Interface edits in a minibinder against the ORF1-like protein

The target was the ORF1-like protein from the Pseudomonas syringae group, with the sequence: MAWSPFHPRMALMERPVARRRDREGSLAAEDYETRRLFLTTQCCDFYADALVKNAFDLLIDRLAKDYKMPELPVKQHEHEVYCFDFKEVSIKIYQDAFKWVYFLSDIGVVDTLDSHTCQRLLRLNEFNLSTPFFTVGLTEKNGGVVHTRIPFPHLDNVEMRRVVEALLNVSGEVKKPLGLSDSPV

The starting design was a 65-residue minibinder with the sequence: PSPEERRQERARREAIVLFRQILRAFKNGQPQLAAAIVDNMTDDQLDALEDLFDNPDDLRAAAAQ

In silico complex, binder last:
Amino acid sequence: MAWSPFHPRMALMERPVARRRDREGSLAAEDYETRRLFLTTQCCDFYADALVKNAFDLLIDRLAKDYKMPELPVKQHEHEVYCFDFKEVSIKIYQDAFKWVYFLSDIGVVDTLDSHTCQRLLRLNEFNLSTPFFTVGLTEKNGGVVHTRIPFPHLDNVEMRRVVEALLNVSGEVKKPLGLSDSPV
Amino acid sequence: PSPEERRQERARREAIVLFRQILRAFKNGQPQLAAAIVDNMTDDQLDALEDLFDNPDDLRAAAAQ
């Protein structure tokens, strides 16, 4: 799995310190480029400050606090995908337009994909009474994923923590039979 | 209104339209487009945009239109 929404979003322009002086005094022509960069940065900062956290964003803030993780970056998109990096597993959580909340872990690339390994992957999805039920799958590049989705109204701060803990546990158990215990975060 | 006042008012309307386009570019994850829009603004439009940033109420109103 090669997707990470944080990295493209963090390519925002640097903040210039220069102040425009054309109305209060004269500035050299070299400040022409600085003026435009400063205004572009001001527009970026305005956009970022105008984003309002929704109820899902607030659940994520609490989840990050419960794990004593650093404060999340200022919201950059109307619909954020949040990444939580644990020791052996990276988890992504996001809400779609239909009020489903997705929890997904990246468990690593499956090095050998023969018929035996494929059968093992299918059997990891055997019917069981786990709540929630987690699906084990592969990406196109053979990256293993464990995921589930839950309607947003079923989530509160306690349930968010419970689902993440369950996902961490299942992810660890799935990695063992696939030989993935050392997969990078 | 004087001809200069008419020119400044036109530049202000144009700057507000461009400001919304810049915000939309950031919303779409296109910061290079946002920078390009600013790079192509005239001096009168840049002056008007700077004036918007000097008045936060005007800035919020421009973004909401």

All structures and effects on binding were predicted by computation, and none was measured experimentally.

The first mutant combined F19Y, L49E and E50D. In binder helix 1, F19 lay against target C43 and F46. In helix 3, L49 and E50 touched target L39, and E50 formed salt bridges with target R20 and R35. The edits were predicted to make the binder less potent, and the starting design remained the working design. No reliable complex emerged. A charge beside target L39 or a shorter reach to the arginines could have been responsible, but the edits were not separated.

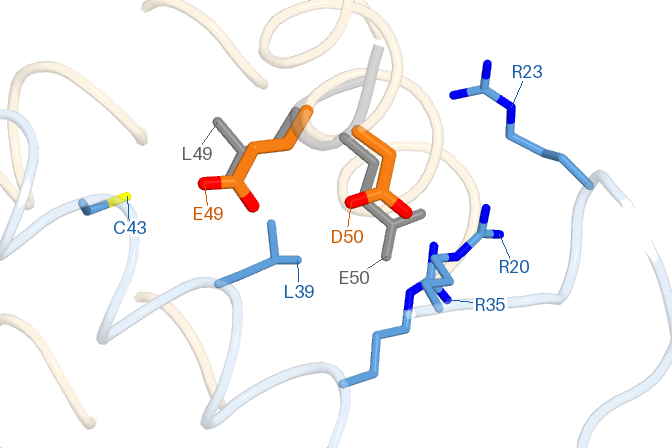
E50D and L49E on the earlier pose, with old side chains gray, new ones orange and target R20, R23, R35, L39 and C43 blue. Dashes in these pictures mark polar contacts in a single prediction; the description keeps to bonds found in a majority of the models.

D43E lengthened an acidic side chain in binder helix 3 that only grazed target Y32, R35 and R36. Its predicted effect on binding was about neutral, and it was not kept. The pose shifted and E43 formed salt bridges with both arginines. Exposed ion pairs compete with water, which may explain why they added little.

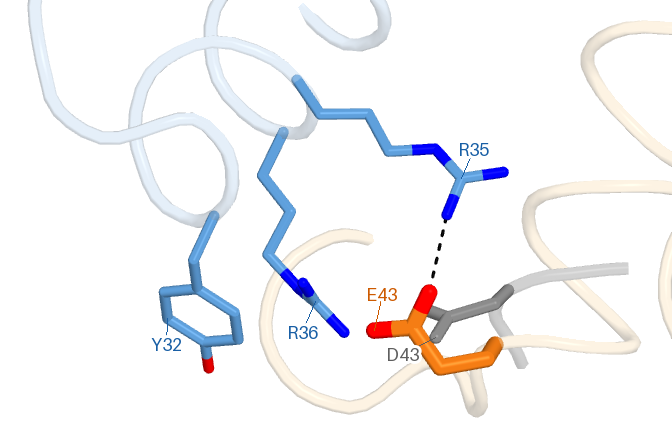
D43E beside target Y32, R35 and R36.

The next mutant carried V38W, L49Y and F53Q. V38, in binder helix 2, rested on target R36 and T40, while in helix 3, L49 met target L39 and F53 met target Q42 and C43. The mutant was expected to bind less readily than the working design and was discarded. Its placement was uncertain. The larger rings may have crowded the interface, or glutamine may have been a poor substitute for a nonpolar ring.

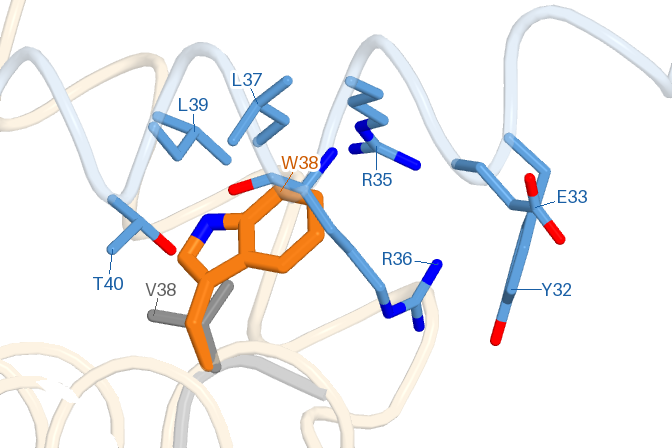
V38W on the earlier pose, among target residues including R36, L39 and T40.

R60F replaced an arginine in binder helix 4 that had no consistent contact with the target. The edit was predicted to make the binder more potent, and it entered the working design. In a shifted pose, F60 lay against target F46, A50 and E78. The ring probably extended the nonpolar patch that binder L59 and A63 already formed around target F46.

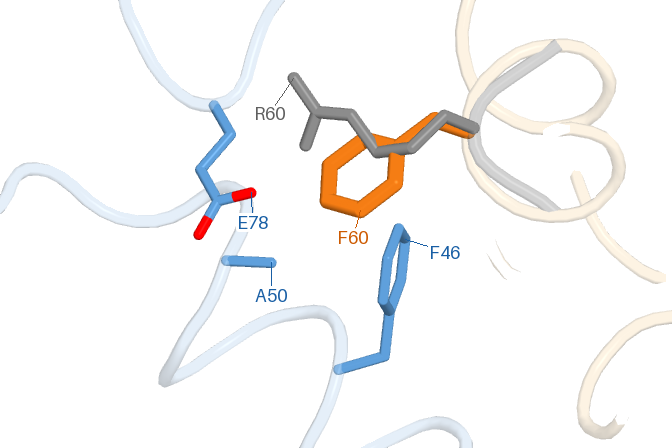
R60F beside target F46, A50 and E78, with the old binder laid onto the new pose.

K27A shortened a lysine in binder helix 1 that leaned on target Y47. The computed effect was a reduction in binding, so the working design was unchanged. The complex could not be modelled with confidence. The methylene groups of lysine can cover an aromatic ring, and that cover may have mattered in this pose.

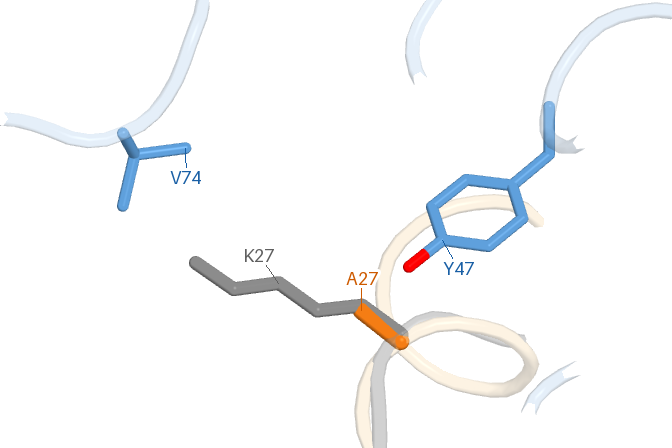
K27A on the earlier pose, near target Y47 and V74.

K27A was then combined with D43E and D57G. Binder K27 touched target Y47, D43 brushed target R35 and R36, and D57, in helix 4, had no regular partner on the target. This mutant was predicted to bind far more readily, and all three edits were carried forward. A27 still touched target Y47, E43 paired with both arginines, and G57 just reached target A55 and F152. The pose also moved, so that the backbones of binder F53 and D54 hydrogen-bonded to target N157, binder N55 met target D156, and binder F60 left target E78. Glycine may have allowed a closer approach in which the lysine was dispensable, although no single edit could be credited.

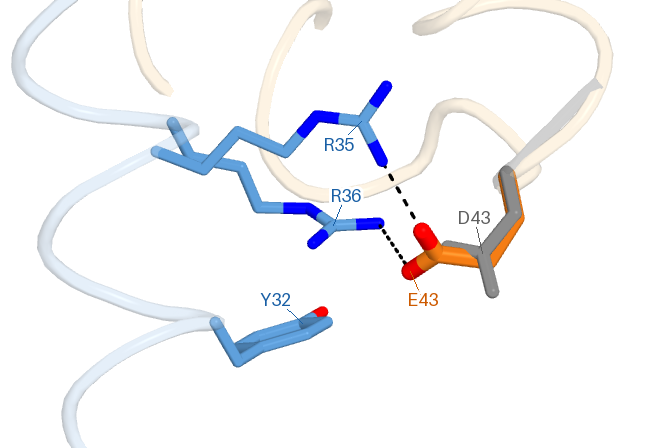
D43E near target Y32, R35 and R36, with the old binder laid onto the new pose.

V38D put an acid in binder helix 2 where valine contacted target R36 and T40. It was predicted to make the binder far less potent and was rejected. No dependable pose was found. Despite the nearby arginine, the site seemed to suit a compact nonpolar group, perhaps because a carboxylate would have to shed water to fit.

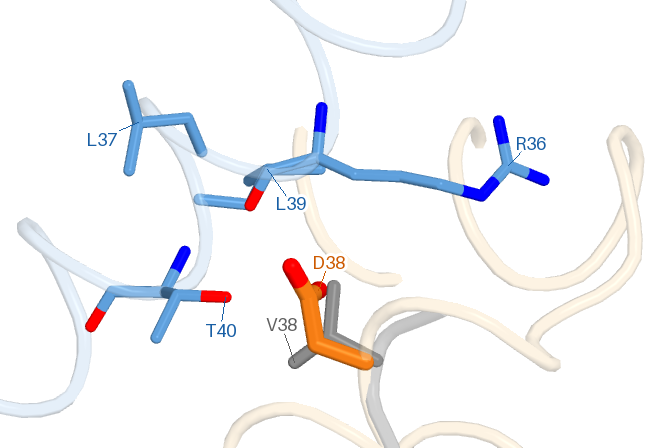
V38D on the earlier pose, facing target R36, L37, L39 and T40.

L23M altered a leucine in binder helix 1 that sat against target F46 and Y47. The modelled effect on binding was roughly neutral, and leucine was retained. M23 kept those contacts and also reached target C43, suggesting that either nonpolar side chain could fill the site adequately.

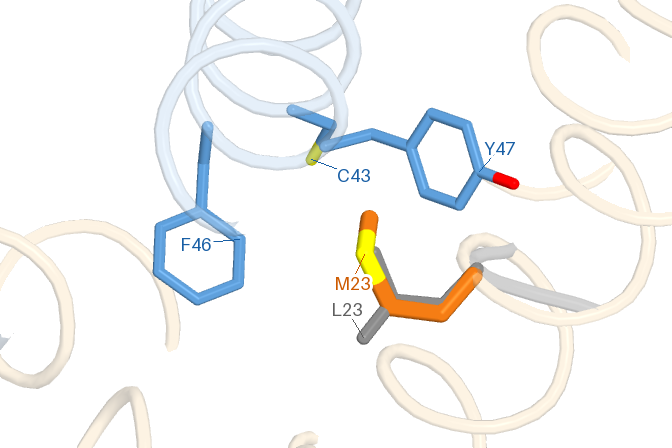
L23M against target C43, F46 and Y47, with the old binder laid onto the new pose.

D54E extended an aspartate in binder helix 3 that formed a salt bridge with target R62 and a backbone-to-backbone hydrogen bond with target N157. The mutant was expected to bind more readily and became the working design. E54 preserved both interactions and added a hydrogen bond to N157. The extra methylene probably let it engage the asparagine more fully without giving up the arginine.

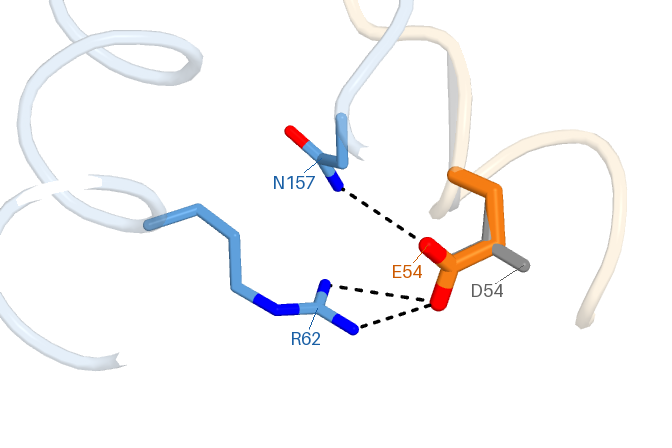
D54E with target R62 and N157.

L46K replaced a leucine in binder helix 3 that nestled among target R35, R36 and L39. The prediction was a far less potent binder, and the edit was dropped. The mutant had no well-defined pose. Lysine would have put a positive charge beside the arginines while weakening nonpolar packing, and either could explain the loss.

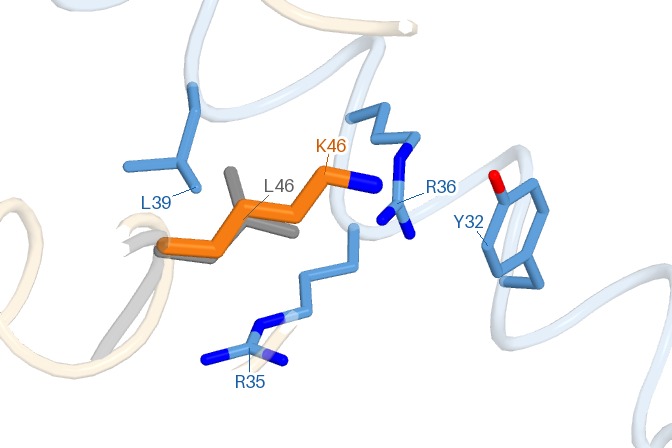
L46K on the earlier pose, among target Y32, R35, R36 and L39.

A27K, E54D and F60R together restored three starting residues. Binder A27 touched target Y47, E54 engaged target R62 and N157, and F60 now lay among target F46, A50, N54, A55 and L58. The computed effect was a large reduction in binding, and the working design stood. No trustworthy complex was obtained. The loss was consistent with undoing the gains from R60F and D54E, though the share of each reversal was unknown.

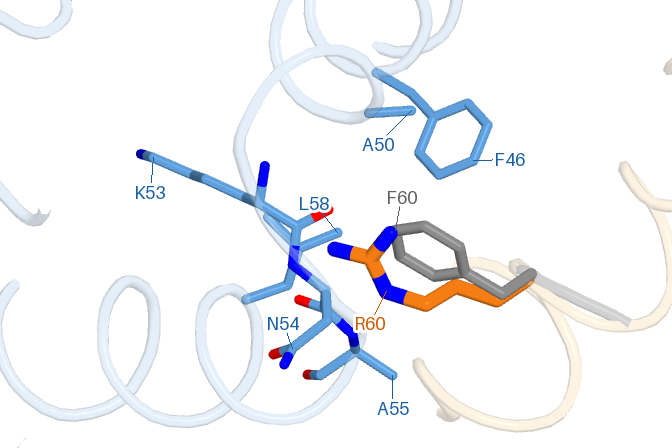
F60R on the earlier pose, surrounded by target F46, A50, K53, N54, A55 and L58.

N55Q lengthened an amide that touched target D156 from the loop between binder helices 3 and 4. The mutant was predicted to bind less readily and was set aside. Q55 still touched D156, and binder F60 gained contact with target K53, so the contacts did not explain the decline.

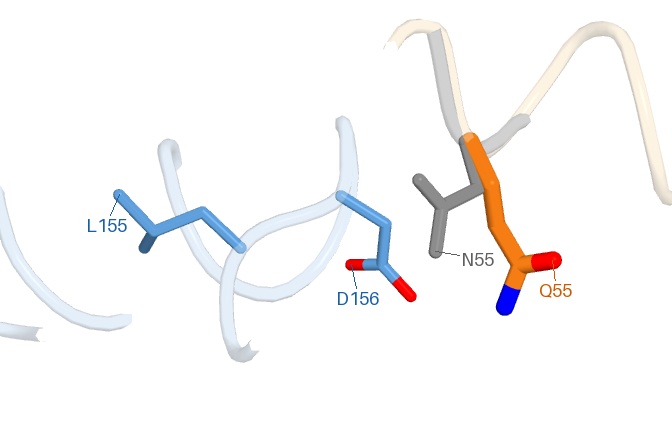
N55Q next to target L155 and D156.

F60Q exchanged the ring in binder helix 4, which contacted target F46, A50, N54, A55 and L58, for a polar amide. The edit was predicted to leave the binder far less potent, and phenylalanine stayed. The mutant could not be placed reliably. Since both glutamine and arginine fared worse than phenylalanine, this site appeared to reward a large nonpolar surface.

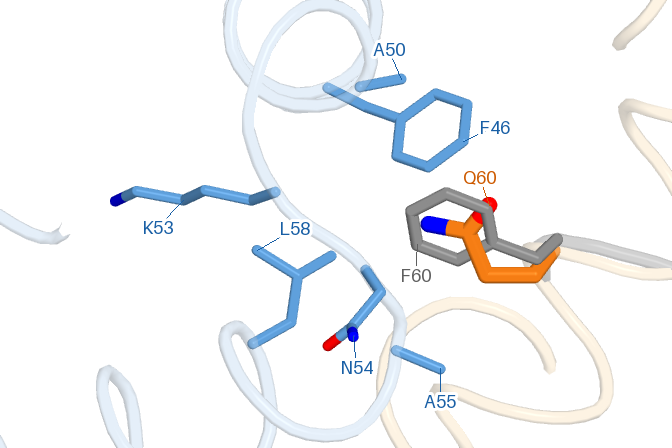
F60Q on the earlier pose, near target F46, A50, K53, N54, A55 and L58.

Another mutant joined A27L, V38Y and E50Q. Binder A27 met target Y47, V38 met target R36 and T40, and E50 paired with target R35 while touching target L39. The modelled effect was a large reduction in binding, and none of the edits was kept. The binding mode was unresolved. Added bulk at binder position 27 or 38 and loss of the salt bridge were plausible causes that could not be told apart.

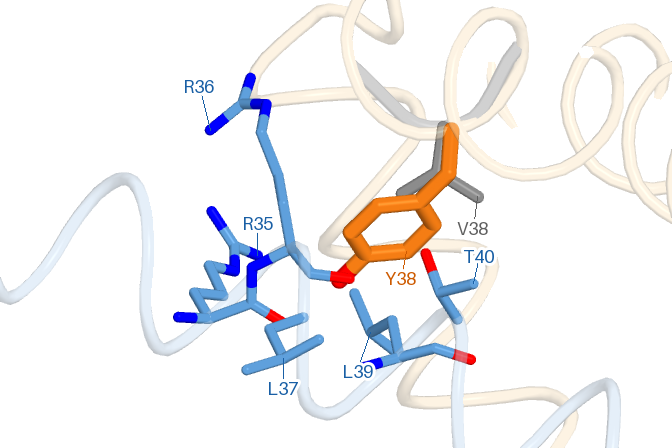
V38Y on the earlier pose, beside target R35, R36, L37, L39 and T40.

E43D shortened the glutamate in binder helix 3 that bridged target R35 and R36. The mutant was expected to bind about as before, and the working design kept E43. D43 retained only the salt bridge to R36. As with D43E alone, the length of this acid seemed to matter little, making it an unlikely sole source of the large gain from K27A, D43E and D57G.

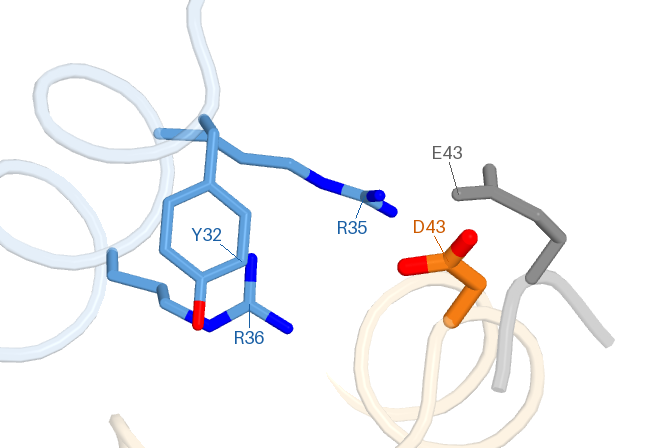
E43D alongside target Y32, R35 and R36.

The best design overall carried K27A, D43E, D54E, D57G and R60F. It had a confidently modelled interface and was predicted to bind far better than the starting design. Its sequence was: PSPEERRQERARREAIVLFRQILRAFANGQPQLAAAIVDNMTEDQLDALEDLFENPGDLFAAAAQ

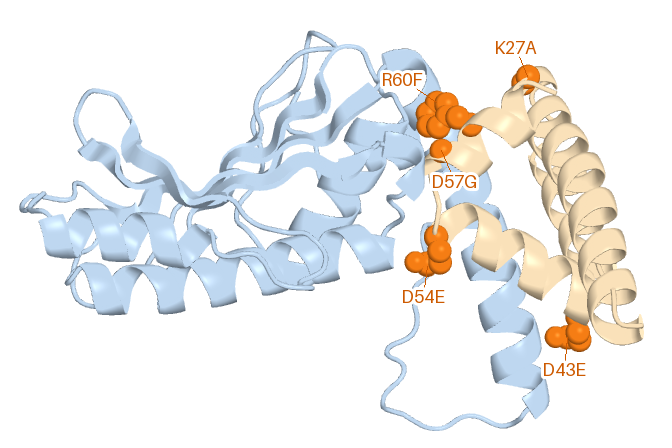
The whole final complex, with the target pale blue, the binder pale orange and the side chains that differ from the start as orange spheres.

Taken together, the predictions favored a binder that covered the target's helical surface from L39 to Y47 with nonpolar side chains. Binder F19, I22, L23, F26, F53, L59 and A63 surrounded target C43, F46 and Y47, while binder V38, L46 and L49 covered the region of target L39 and T40. Leucine and methionine served about equally at binder position 23. Position 60 favored phenylalanine, which extended the cover to target A50, A55 and L58.

Around this core, the predictions favored acids facing the target's arginines. Binder E43, D47 and E50 paired with target R35, with either acid acceptable at position 43, whereas binder position 54 did better with glutamate beside target R62 and N157. Binder A27 and G57 were supported only as part of a combination. The changes to avoid were aspartate at binder position 38, lysine at 46, glutamine at 55 and a polar or charged residue at 60. Large aromatics at 38, replacements for L49 and loss of glutamate at 50 also looked unfavorable, but were seen only alongside other edits.